Side-chain swaps in a minibinder against a DUF4494 protein

The target is a DUF4494 domain-containing protein from Dothideomycetidae.

Target sequence: MTKWYSSKTVYRSETGKVYHGAEEMKAWMTELFYSFEANKHIPEYYVQYKVDGATKIHVGFRRLLWIKGNTGPEPDTDTPVAWICEIGPADDPDAYLGLQFKTSSIHWDKTQTVALLKKKLPSDL

Starting binder sequence: MSEKMKKALKKMKEYEKKQSKFIEENNPDASEEDLAVMKFIAKIFGIAYIASQGHISAYDLFFLQ

Predicted starting complex, target first:
Amino acid sequence: MTKWYSSKTVYRSETGKVYHGAEEMKAWMTELFYSFEANKHIPEYYVQYKVDGATKIHVGFRRLLWIKGNTGPEPDTDTPVAWICEIGPADDPDAYLGLQFKTSSIHWDKTQTVALLKKKLPSDL
Amino acid sequence: MSEKMKKALKKMKEYEKKQSKFIEENNPDASEEDLAVMKFIAKIFGIAYIASQGHISAYDLFFLQ
């Protein structure tokens, strides 16, 4: 986990919930994708800039999700997502290219996805 | 490790090499720091795409990098 995320990373989810460190990030990612057969992220834009020596990145992408049981070609949902992160020098020697996510947040409207999950997987929501 | 995962890891190595060369060739004036950031982001997007094509968890592929 620390290959990608600082041990002191701070992540803010789409609901505003905050996760601290690589292990909480792993738990969040596991919970998020548990209900889905597949996911695809299609990048649309990318902006990189510097603030006080830190590299900030704004990424816009489409999040395509297949709920468990959907093995067909069409996703159940297709949602625009904004991902905003700070990348900086790693504190782990195994980090990719000496870099880690220091902070990040995700912004998307998951209303349609949650409604479909409740309809298709009511006991797991 | 599954066969699907082994294939995805091979595709990731090929993708990474190709993308690193592409990034270097198209950004001759970029600093090494800026090139590293571009390569870092390209790797993240490659993980998502290759996992989707291979019908494996992007999450699992991400942690095996």

All structures and binding effects described here are predicted, not measured.

The first mutant carries F40Y in binder helix 2, where F40 nestles among target W4, I87, L99, Q100 and F101. The predicted outcome is a loss of affinity. Y40 hydrogen-bonds to the backbone of target W4 and L99, while binder D34 loses its salt bridge to target K50. The new bonds may not repay the cost of burying a hydroxyl.

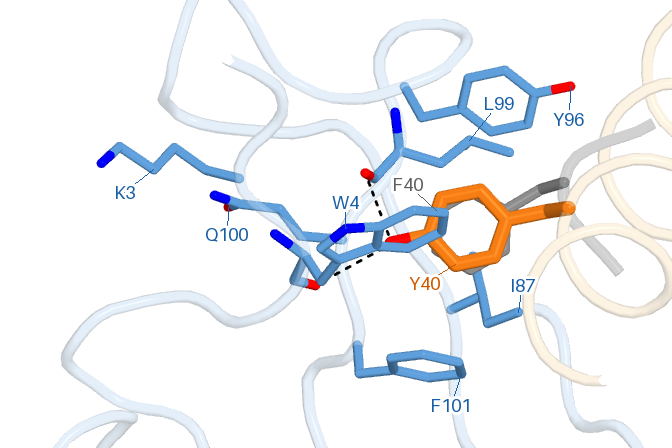
F40Y near target W4 and L99, with the old side chain gray, the new one orange and target residues blue. The close-ups each come from a single predicted structure, whose polar contacts are dashed; the description keeps to bonds found in a majority of the models.

F40K puts lysine in place of the same ring. Predicted affinity is far lower than for the working design, the best so far. No reliable bound arrangement emerges, probably because a charge is costly in such hydrophobic surroundings.

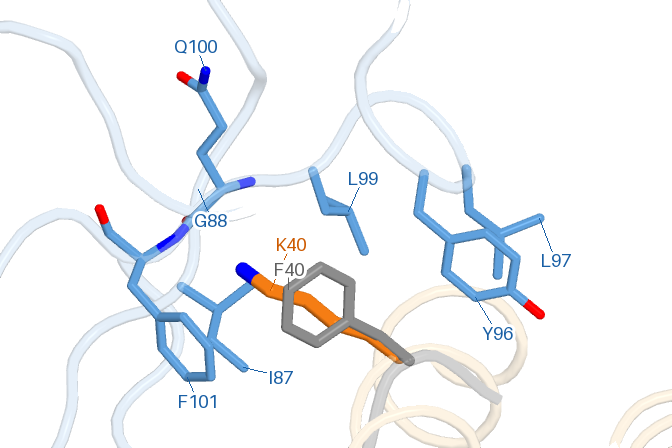
F40K laid onto the earlier design's pose, near target I87, L99 and F101.

The next mutant combines E33D in helix 2 with Y59F in helix 3. Binder E33 forms a salt bridge with target K50, and Y59 touches target K26 and M29. Mutant and working design are predicted to bind about equally, so neither swap is kept. D33 has no lasting partner, while F59 meets target M29, T30 and F33. The effects could be small or could cancel.

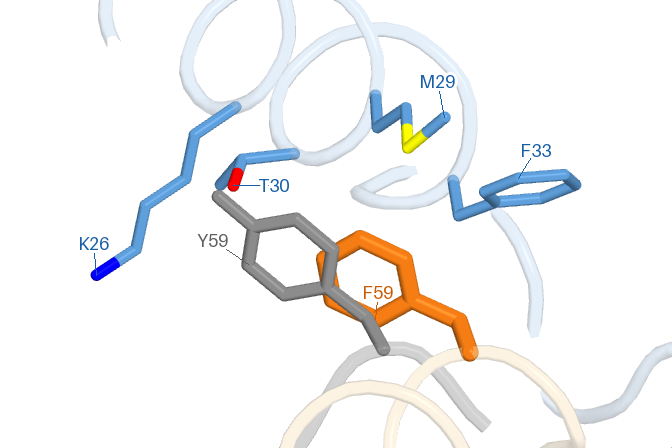
Y59F beside target K26, M29, T30 and F33.

F40L replaces the ring between target W4, I87 and F101 with an aliphatic side chain. Computed affinity roughly holds, and F40 stays. Leucine keeps most of the contacts, trading target Q100 for Y96, which suggests that hydrophobic bulk matters more here than aromaticity.

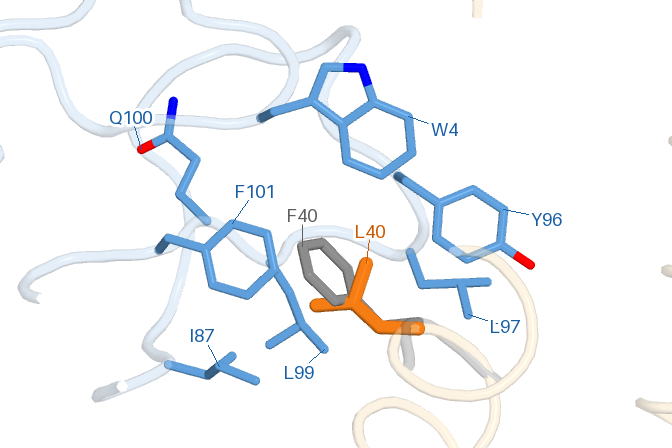
F40L among target W4, I87, Y96, L99 and F101.

Y59V shrinks the binder residue lying against target K26 and M29. The prediction is a gain of affinity, and the swap joins the working design. Valine keeps both neighbours and adds target F33, although the bridge from binder D34 to target K50 disappears. A compact side chain may sit more comfortably against this target helix.

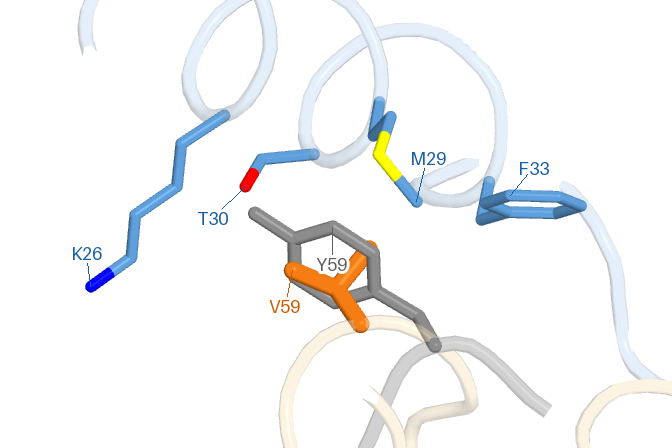
Y59V beside target K26, M29 and F33.

I44V trims a helix 2 residue that touches target W4 and F101. Modelled affinity is higher, so this swap is carried forward too. V44 keeps those partners and also meets target W83, while binder I41 leaves target I57. Losing a methyl group may ease crowding among the aromatic rings. The W83 contact comes and goes between designs, making it a doubtful explanation.

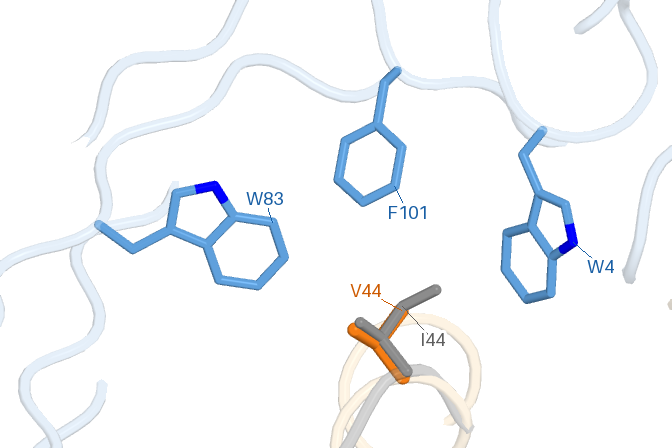
I44V among target W4, W83 and F101.

K43F changes a helix 2 lysine resting on target W4 and Y96. Against the working design, this mutant is predicted to bind more weakly. F43 touches the same residues, and small shifts elsewhere offer no clear explanation. Aromatic neighbours do not guarantee that another ring will help.

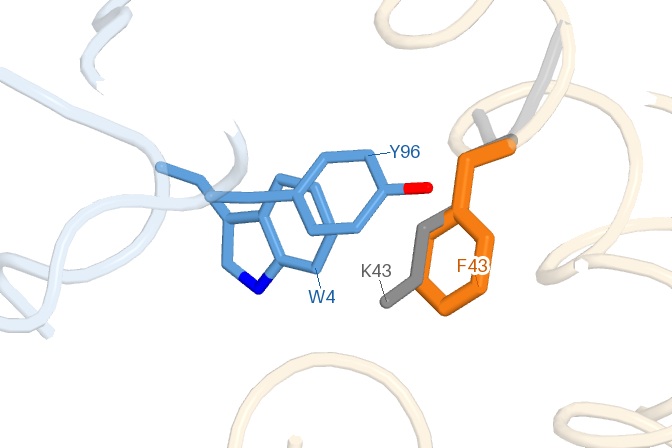
K43F beside target W4 and Y96.

I47L moves the branch point of a helix 2 side chain that leans on target W4. As a result, predicted affinity falls sharply. L47 still touches W4, so the contacts do not explain the loss, though exact shape may matter.

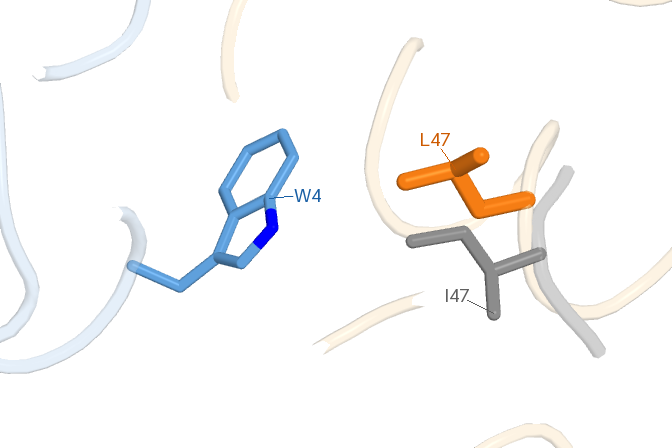
I47L against target W4.

F40Y now enters the design carrying V44 and V59, where F40 still lies among target W4, I87, L99, Q100 and F101. The computed outcome is a large loss of affinity. Tyrosine again hydrogen-bonds to the backbone of target W4 and L99. Taken with the leucine and lysine mutants, this suggests that the site prefers a wholly nonpolar occupant.

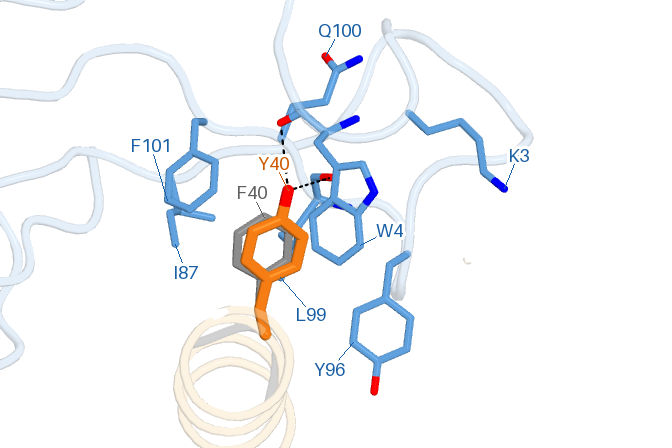
F40Y among target W4, I87, L99 and F101.

V59L lengthens binder V59, which in the working design touches only target M29. Expected affinity is lower than with valine. Leucine reaches target T30 and F33 as well, just as phenylalanine did, so a compact fit seems to count for more than reach.

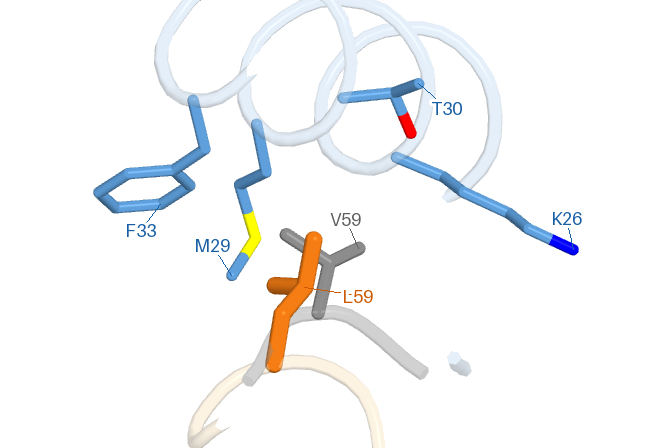
V59L beside target M29, T30 and F33.

F45V removes a helix 2 ring that spans target H41, P43, V59, F61 and W83. The mutant is modelled to bind more weakly than the working design. V45 retains only P43, and binder D34 and V37 lose their hold on target Q48. Despite some new contacts elsewhere, valine probably leaves too much of this broad patch uncovered.

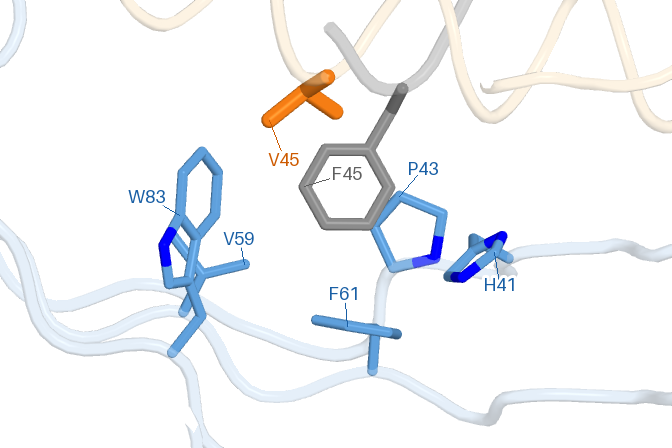
F45V facing target H41, P43, V59, F61 and W83.

F62E puts an acid in helix 3, where F62 touches target W4, Y5 and M29 and makes a backbone hydrogen bond to W4. Predicted affinity decreases. E62 keeps both interactions with W4 but loses Y5 and M29, suggesting that the ring's wider nonpolar contact is useful.

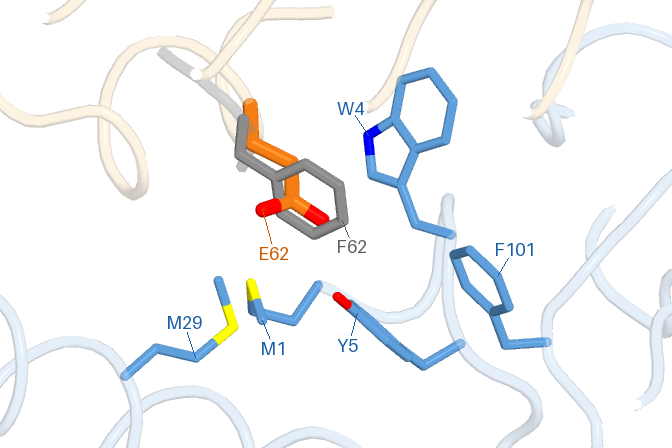
F62E near target W4, Y5 and M29.

F62L replaces that same ring with a smaller hydrophobic group. The predicted result is a loss of affinity. Like glutamate, leucine holds on to target W4 but misses Y5 and M29, so being nonpolar is apparently not enough.

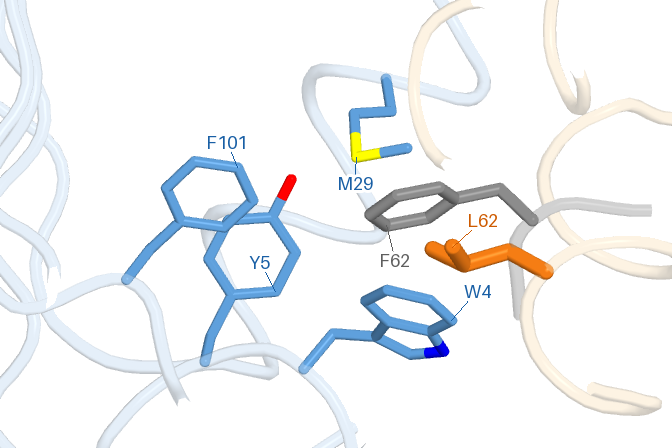
F62L near target W4, Y5 and M29.

F45S and F63R come together. Binder F45 covers the patch around target P43 and F61, while F63, in helix 3, touches target M1, Y5, K26 and M29. Computed affinity is lower than the working design's. S45 makes no lasting contact, and R63 gains a backbone hydrogen bond to target K3 but sits near the positive K26. Lost packing, charge repulsion or both could be responsible.

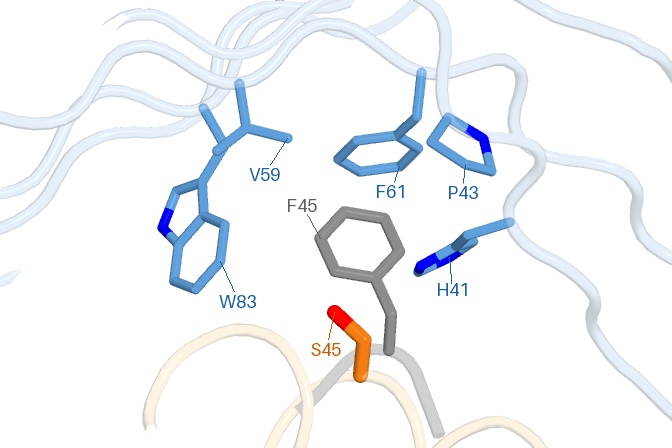
F45S facing target P43, V59, F61 and W83.

Another mutant pairs E33Y with F62N. Binder E33 bridges to target K50, and F62 rests on target W4, Y5 and M29. This mutant is predicted to bind far more weakly. Y33 gives up the bridge and touches target L99, while N62 contacts only W4, with a hydrogen bond. The other swaps at 62 make the missing ring a plausible contributor, but the shares cannot be separated.

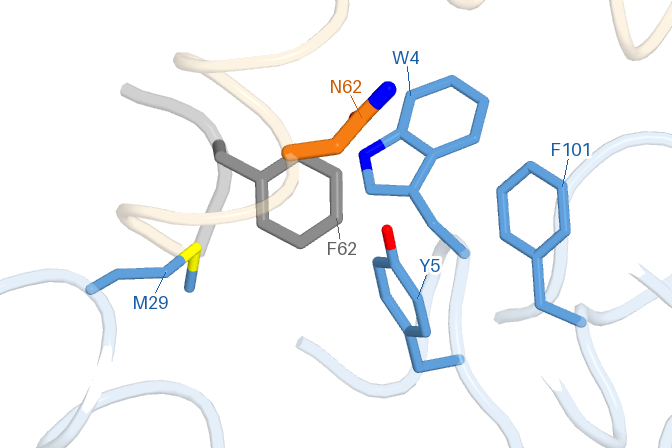
F62N near target W4, Y5 and M29.

S20N and F63E are next. Binder S20, in helix 1, has no regular target partner, whereas F63 touches target M1, Y5, K26 and M29. Predicted affinity increases, and both swaps enter the working design. N20 hydrogen-bonds to target Y96. E63 lies against target M1, hydrogen-bonds to its backbone and makes a backbone hydrogen bond to target K3, as binder Q65 loses its own. An acid may suit this lysine-bearing region, but either swap could supply the gain.

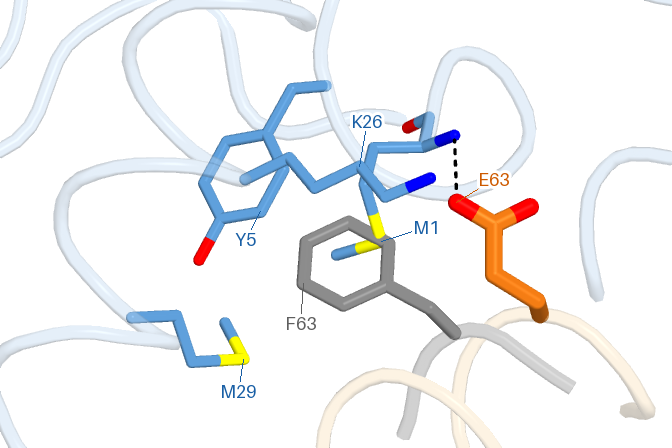
F63E near target M1, Y5, K26 and M29.

F45Y with E63S adds a hydroxyl to the ring over the target's P43 patch and shortens the residue bonded to target M1 and K3. The modelled outcome is a large loss of affinity. Y45 keeps target P43, V59 and F61 but loses H41 and W83, and S63 only grazes M1 and K3. Both sites appear to loosen, so neither swap takes the blame alone.

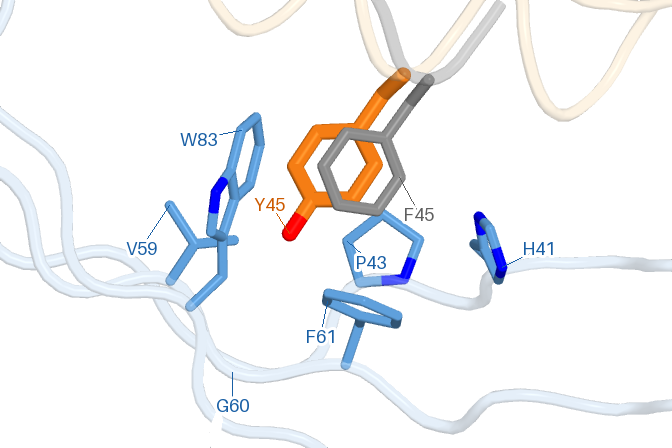
F45Y facing target H41, P43, V59, F61 and W83.

V37A shortens a helix 2 residue seated on target strand residues Q48, T55 and I57. Predicted affinity is lower, and valine stays. Alanine merely brushes the surface, and binder A36 loses target L97. A lone methyl group probably cannot fill the space.

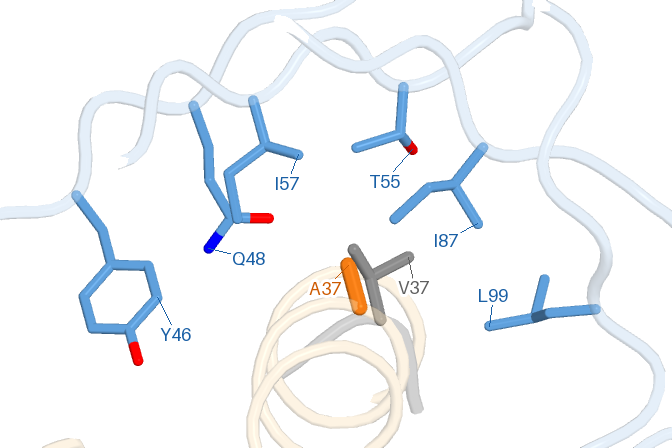
V37A near target Q48, T55 and I57.

The best design overall carries S20N, I44V, Y59V and F63E. It is predicted to bind far better than the start, with a confidently modelled interface.

Final sequence: MSEKMKKALKKMKEYEKKQNKFIEENNPDASEEDLAVMKFIAKVFGIAYIASQGHISAVDLFELQ

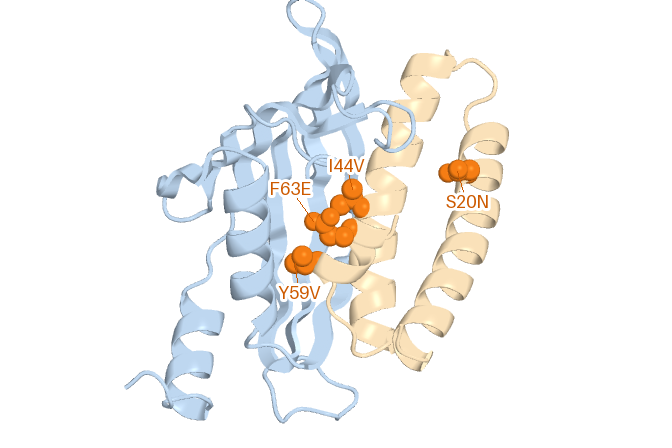
The final complex, with the target pale blue, the binder pale orange and the side chains changed by S20N, I44V, Y59V and F63E as orange spheres.

The predictions favor a closely fitted hydrophobic face on binder helix 2. Position 40 wants phenylalanine or leucine between target W4, I87 and F101, and position 45 does best with phenylalanine across the patch around target P43. Valine suits 37 and 44, isoleucine suits 47, and lysine is preferred to phenylalanine at 43. On helix 3, they favor a compact valine at 59 and a phenylalanine at 62 that reaches from target W4 to M29. Binder N20 and E63, supported only as a pair, add hydrogen bonds to target Y96 and the target's N-terminal end.

The changes to avoid are a hydroxyl or positive charge at binder position 40, smaller side chains at 37, 45 or 62, and leucine at 47 or 59. Against this target, matching the shape and polarity of each site seems to do more for predicted affinity than simply adding contacts.